User: A tyrosine on a loop stands out at this site on the target, a Rieske domain-containing protein from unclassified Gammaproteobacteria. Here are the target and an 86-residue minibinder.

Target: MLNKDTTNGFIHLCSIEEISDPGSKEFSWEGMSWPMSFFVVRSGYSVYGYLNSCPHAGHPLNLQKDDFLTNDYSLIQCQSHGARFKISNGLCVFGPCVGAVLQSIPLGEVNGKISVEISDLKKAFNALI

Starting binder: MKKRKKVKIMGFDFYIEELDDNTARISAEEKNLEKGKPDMEVRLLDDGDAFVNLNLNDKFNDELSKKELKELKDKMSEAVIEFLKQ

Backbone model:
Amino acid sequence: MLNKDTTNGFIHLCSIEEISDPGSKEFSWEGMSWPMSFFVVRSGYSVYGYLNSCPHAGHPLNLQKDDFLTNDYSLIQCQSHGARFKISNGLCVFGPCVGAVLQSIPLGEVNGKISVEISDLKKAFNALI
Amino acid sequence: MKKRKKVKIMGFDFYIEELDDNTARISAEEKNLEKGKPDMEVRLLDDGDAFVNLNLNDKFNDELSKKELKELKDKMSEAVIEFLKQ
């Protein structure tokens, strides 16, 4: 299936209750030539989406599934070289790429499910390349 | 020309701004609407659902319980949807 659980050009990911607060969850989408990895960070009832590509080296941020936050859950962390990013805007505030920004993906809720518009995923991926 | 409406939700003032016939933003700080950084943006979809993006100011996360945060989110979305359907 080209897209899992889609309507109106959205991919429906999960309910917010499936993500710890605070917490993070990894997803992949296969609508491009290669699977595109991205993740969601929950803080309260706000959700933030980013491509899983560290601006320092371009590798995935996480060594383990769904593990994108520092131990105190205050920042997003790249586990390769220790870069740390603000949850709400993806700005690097510690490590080798201070000032760089994670590639964001606009997220929202549709009928209680965290969702992303397919066109926004494509835009985010194209901006990374 | 964009429409705006001031509403009071759970004792806080909020400002709603129309972007187009199906999209509006809401913020506790009017200046954040000008900067394109609302607390919530709502877009009505063709099937009657709404796409709700929430980026709530950290002060609410720090000062409100989880129950109050859910109530605030629900009331904010209801207010924006009502504004769009007028």
């Amino acid at each position: 299936m080209l897209n899992k659980d889609t309507t109106n050009g959205f991919i429906h990911l999960c309910s917010i209750e499936e993500i710890s607060d605070p917490g993070s969850k990894e997803f992949s989408w296969e609508g491009m030539s290669w699977p595109m990895s991205f993740f969601v960070v929950r803080s309260g009832y706000s959700v933030y989406g980013y491509l899983n590509s560290c601006p320092h080296a371009g590798h995935p941020l996480n060594l383990q599934k769904d593990d994108f936050l520092t131990n105190d859950y205050s920042l997003i962390q790249c586990q390769s070289h220790g870069a740390r990013f603000k949850i709400s805007n993806g700005l690097c505030v510690f490590g080798p790429c201070v000032g760089a920004v994670l590639q964001s993906i606009p997220l929202g809720e549709v009928n209680g499910k965290i969702s992303v518009e397919i066109s926004d995923l494509k835009k985010a991926f194209n901006a990374l390349i | 020309m964009k429409k705006r409406k001031k509403v009071k939700i759970m004792g806080f003032d909020f400002y709603i701004e129309e972007l187009d016939d199906n999209t509006a933003r809401i913020s506790a700080e009017e200046k954040n609407l000008e900067k394109g950084k609302p607390d919530m943006e709502v877009r009505l979809l063709d099937d009657g659902d709404a796409f709700v993006n929430l980026n709530l100011n950290d002060k609410f996360n720090d000062e409100l319980s989880k129950k109050e945060l859910k109530e605030l989110k629900d009331k904010m979305s209801e207010a924006v949807i009502e504004f769009l359907k007028q």

How do they meet?

Reply: The binder's fifth strand pairs with the target's strand at E109, while its third helix lies against that tyrosine, Y45. All structures here, and all verdicts on whether binding rises, falls or holds, are computed rather than measured.

User: What does R43I/K70M do to the binder?

Reply: It is predicted to weaken binding sharply. Binder R43 forms a salt bridge with target E117, and K70 rests on target Y45. Isoleucine cannot supply that charge, but the variant has no reliable placement, so the cause is uncertain.

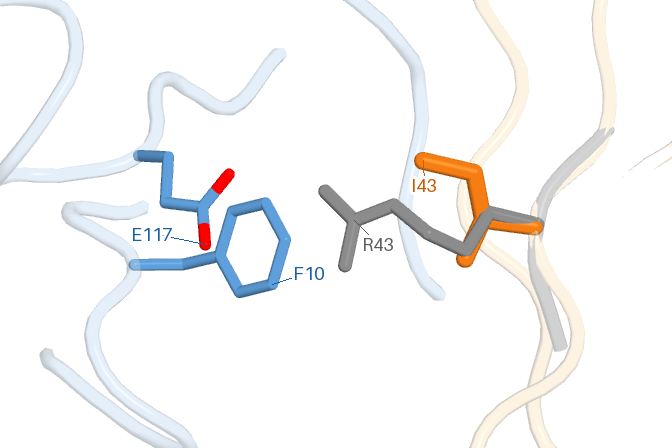
R43I laid onto the earlier pose near target F10 and E117, with the old side chain gray, the new one orange and target residues blue. Here and below, any dashes link polar atoms that lie close in one sampled model; the discussion ignores those that don't recur across predictions.

User: And F51R/V52T, in the fifth strand?

Reply: The complex is predicted to be greatly destabilized, with no dependable pose. Binder F51 sits against target F10, L107, G108 and V110, a largely nonpolar patch that probably suits arginine poorly. V52 bonds to target E109 through its backbone, which threonine could in principle also do.

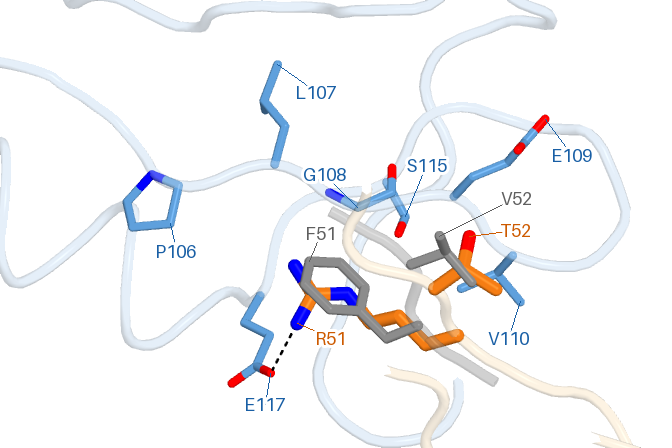
F51R/V52T beside target P106 through V110, S115 and E117.

User: What about R43F/L56V?

Reply: Predicted binding is far weaker, and the binder's position is unresolved. Phenylalanine cannot form the salt bridge to target E117. Binder L56, in a loop, makes a backbone hydrogen bond to target S46, which branched valine might disturb.

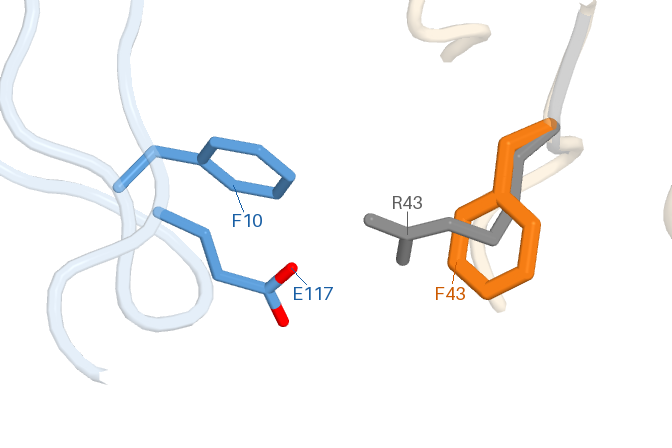
R43F laid onto the earlier pose near target F10 and E117.

User: How does N53L/K66E fare?

Reply: It is predicted to destabilize the complex. Binder N53 hydrogen-bonds to the backbone of target L107, whereas leucine only grazes L107 and G108. On the helix, K66 pairs with target D21. Glutamate finds a salt bridge with target R42 instead, but lies close to D21, which probably repels it. The binder's L56 bond to S46 also disappears.

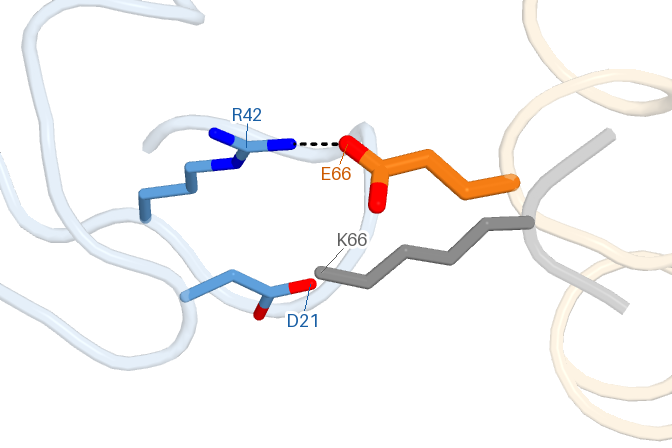
K66E with target D21 and R42.

User: What happens with F51N/L56V?

Reply: A large loss of binding is predicted, without a trustworthy pose. Small, polar asparagine would cover less of the patch around target F10 than phenylalanine does. L56V may also contribute, so the effects cannot be separated.

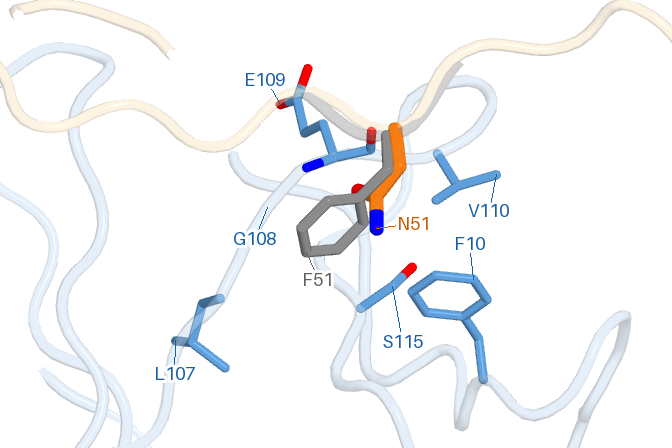
F51N laid onto the earlier pose near target F10, L107 through V110 and S115.

User: R43K/K70V keeps the positive charge at 43. What follows?

Reply: The variant is predicted to destabilize the complex severely, and no clear arrangement emerges. Lysine is shorter than arginine and may reach target E117 less well, while valine has less length to lay along target Y45.

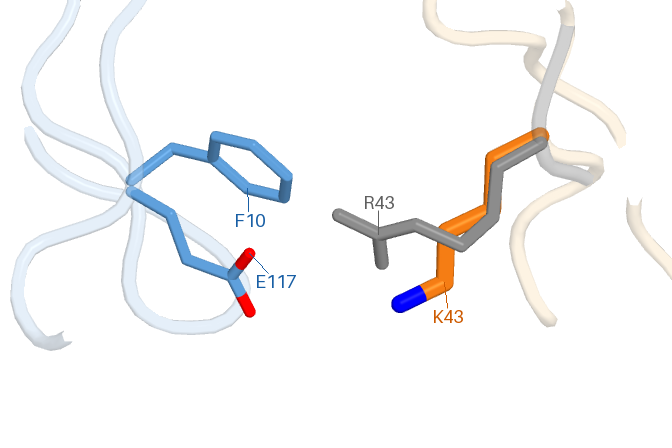
R43K laid onto the earlier pose near target F10 and E117.

User: And two tyrosines, N53Y/L54Y?

Reply: Predicted binding is essentially unchanged, so the starting binder remains the best design so far. Binder Y53 trades the hydrogen bond to target L107 for one to E117 and covers P106, L107 and G108. Y54 touches target Y45 and E109, where leucine touches Y45 and S46. Binder F51 shifts from L107 toward V116 and E117, and N55 and L56 lose their bonds to target Y48 and S46. Gains and losses seem to cancel.

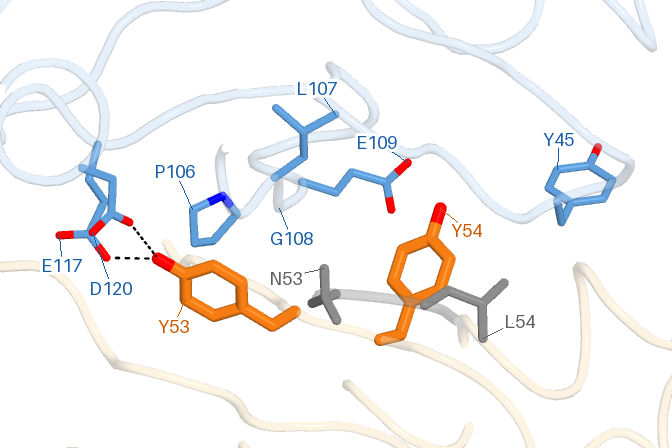
N53Y/L54Y among target Y45, P106 through E109, E117 and D120.

User: What does A50F/K73Q do?

Reply: Binding is predicted to weaken greatly, leaving the pose uncertain. Binder A50 only brushes target E109 and V110, and there may be no room for a ring. K73 lies against target Y45 and forms a salt bridge with E109, which neutral glutamine cannot reproduce.

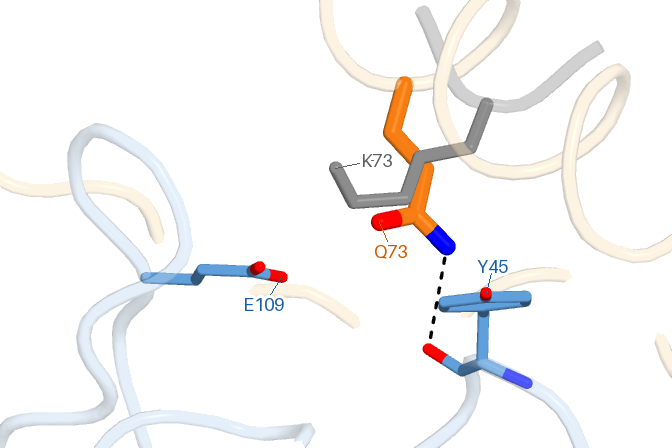
K73Q with target Y45 and E109.

User: What about N55Q/K66L?

Reply: This pair is predicted to strengthen binding, and it becomes the best design so far. Binder Q55 stays against target Y48, though without asparagine's hydrogen bond. L66 gives up the salt bridge to target D21 but still touches that residue and now reaches G44 and Y45. Broader nonpolar contact with the loop may outweigh the lost polar bonds, though neither substitution appears alone.

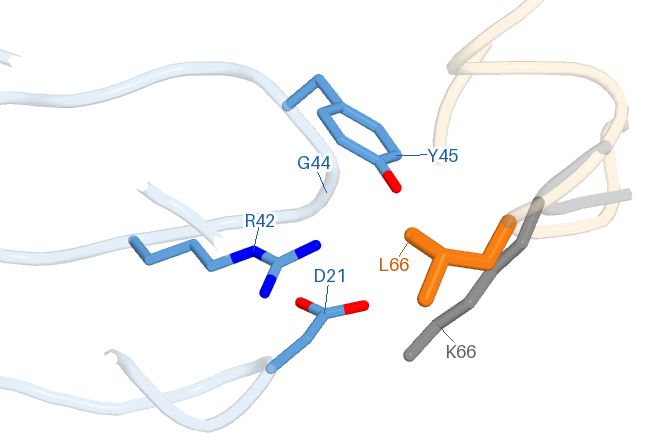
K66L with target D21, R42, G44 and Y45.

User: Building on that design, how does D49G/K70Y fare?

Reply: It is predicted to destabilize the complex markedly. Binder D49 lightly touches target V110 and N111 here, and glycine keeps no consistent contact. Y70 rests on target Y45, as lysine does. These small changes hardly explain so large a loss, though glycine may loosen the strand.

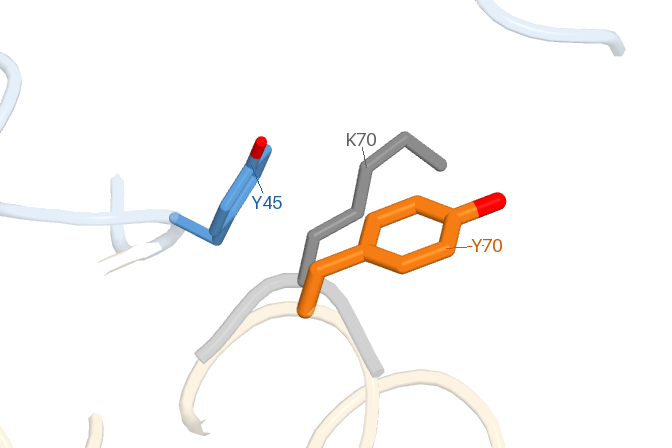
K70Y beside target Y45.

User: And L54N/Q55L?

Reply: Weaker binding is predicted. Binder L54 nestles against target Y45 and S46, whereas asparagine offers a hydrogen bond to the Y45 backbone, and L55 loses hold of target Y48. Binder N57 gains bonds to S46 and Y48, but N53 and L56 lose theirs to L107 and S46. The new bonds apparently do not repay the losses.

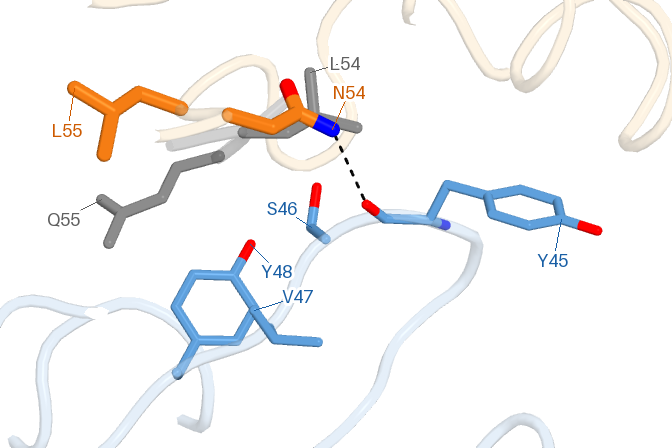
L54N/Q55L along target Y45, S46, V47 and Y48.

User: What comes of A50L/K70F?

Reply: The prediction is a much less stable complex with no settled pose. A larger residue again replaces binder A50 at the fringe of target E109 and V110, so crowding is plausible. Replacing K70 against target Y45 could equally be responsible.

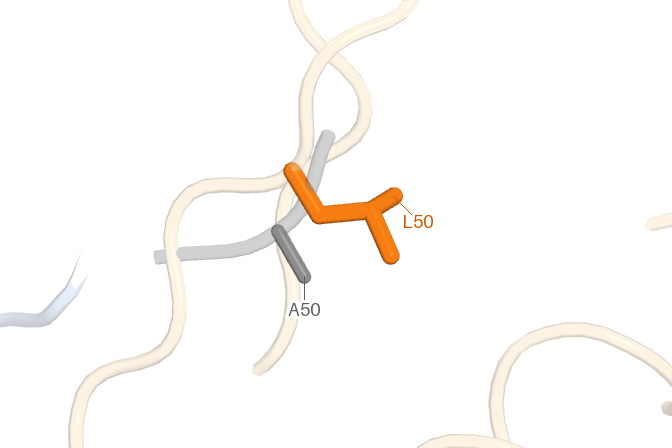
A50L, with no target residue close enough to be drawn.

User: How about L56I/L69R?

Reply: These substitutions are predicted to weaken binding. Binder I56 keeps the backbone bond to target S46, and R69, like leucine, only skims target G44 and Y45. The losses lie elsewhere: binder L54 leaves Y45 and S46, and N53 loses its bond to target L107, suggesting that the strand shifts.

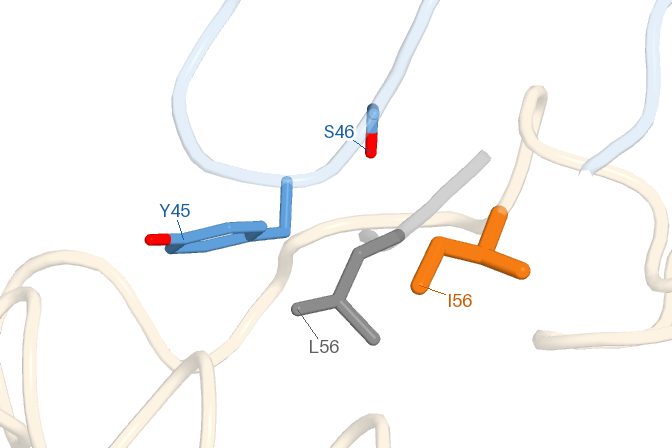
L56I beside target Y45 and S46.

User: What does Q55I/L66W do?

Reply: It is predicted to destabilize the complex greatly, and the binder cannot be placed reliably. Tryptophan may be too bulky where L66 meets target D21, G44 and Y45, and branched isoleucine may fit target Y48 less well than glutamine.

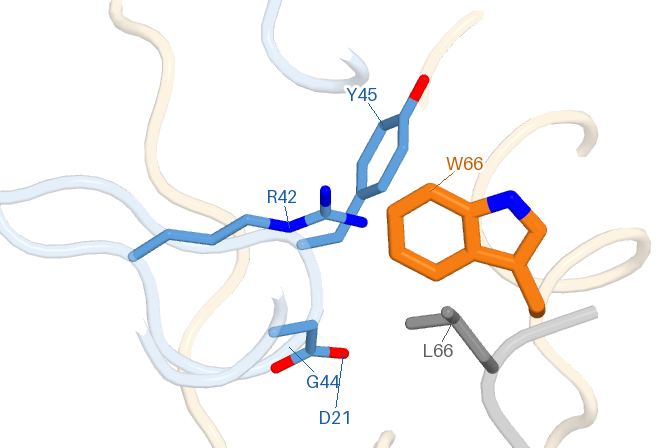
L66W near target D21, R42, G44 and Y45.

User: And R43K/F51R together?

Reply: Binding is predicted to be much weaker. Binder K43 loses the salt bridge and scarcely reaches target E117. R51 takes over that bridge, hydrogen-bonds to target S115 and still touches F10, G108 and V110, but loses L107. The added polar contacts appear a poor exchange for the original ring and arginine.

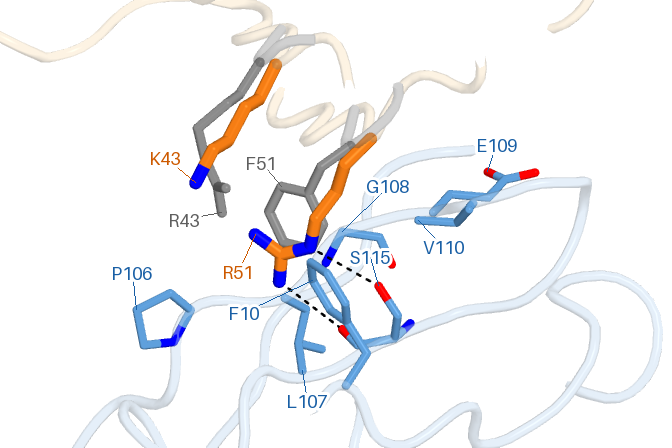
F51R/R43K with target F10, P106 through V110 and S115.

User: What about Q55I/K70E?

Reply: A steep drop in stability is predicted, with no credible pose. Binder Q55 contacts target Y48, and K70 contacts target Y45. Both variants carrying Q55I fare badly, but so does every variant altering K70, so neither substitution can be singled out.

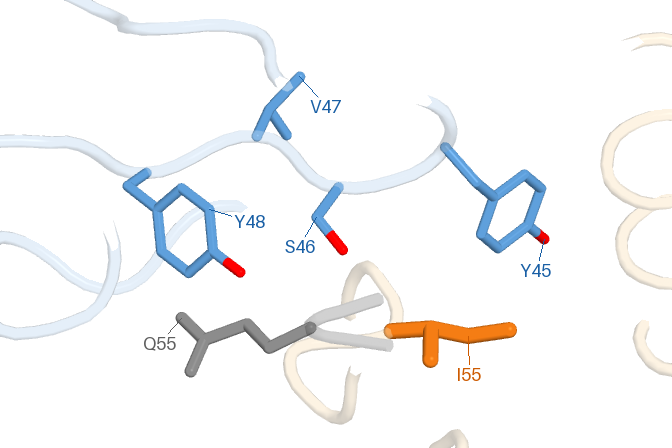
Q55I beside target Y45, S46, V47 and Y48.

User: How does D47E/N53M fare?

Reply: It is predicted to stabilize the complex, and both substitutions are kept. Binder D47 hydrogen-bonds to target N8, while glutamate finds no lasting partner. M53 exchanges asparagine's bond to the target L107 backbone for side-chain contact with L107 and G108, and binder Q55 gains a bond to the backbone of target V47. Flexible methionine may fit a surface that leucine only grazes, although its effect is not isolated.

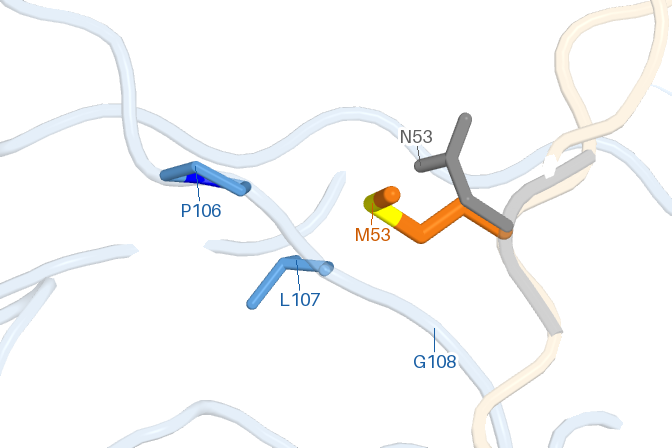
N53M against target P106, L107 and G108.

User: Which design is best overall?

Reply: The one carrying D47E/N53M/N55Q/K66L. It is predicted to bind far more strongly than the starting binder, with a confidently modelled interface.

Final binder: MKKRKKVKIMGFDFYIEELDDNTARISAEEKNLEKGKPDMEVRLLDEGDAFVMLQLNDKFNDELSLKELKELKDKMSEAVIEFLKQ

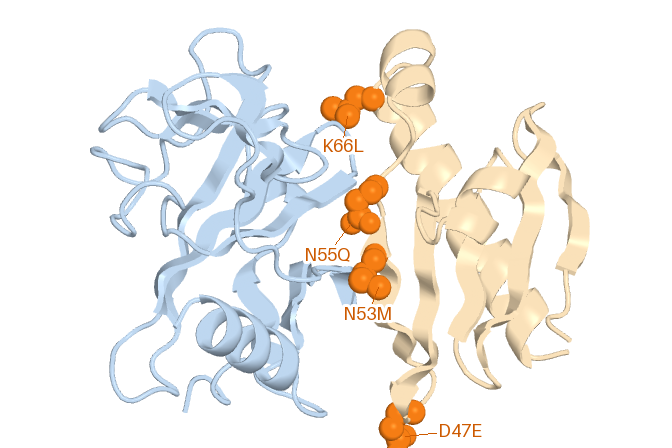
The whole final complex, with the target pale blue, the binder pale orange and side chains that differ from the start as orange spheres.

User: What does this target want from a binder?

Reply: The predictions favor backbone hydrogen bonds from binder V52, L54 and L56 to target E109, V47 and S46, flanked by nonpolar contact. On one side, binder F51 and L45 cover target F10 and V110, and methionine at 53 lies along L107 and G108. On the other, leucines at 54 and 66, with lysines at 70 and 73, surround target Y45, while glutamine at 55 meets V47 and Y48. Binder R43 and K73 supply positive charges for target E117 and E109, and D49 bonds to target N111.

The predictions disfavor polar or charged replacements for binder F51, bulk at 50, glycine at 49, glutamate or tryptophan at 66, isoleucine at 55, and replacing R43, K70 or K73. Since every substitution comes paired with another, each preference remains an inference.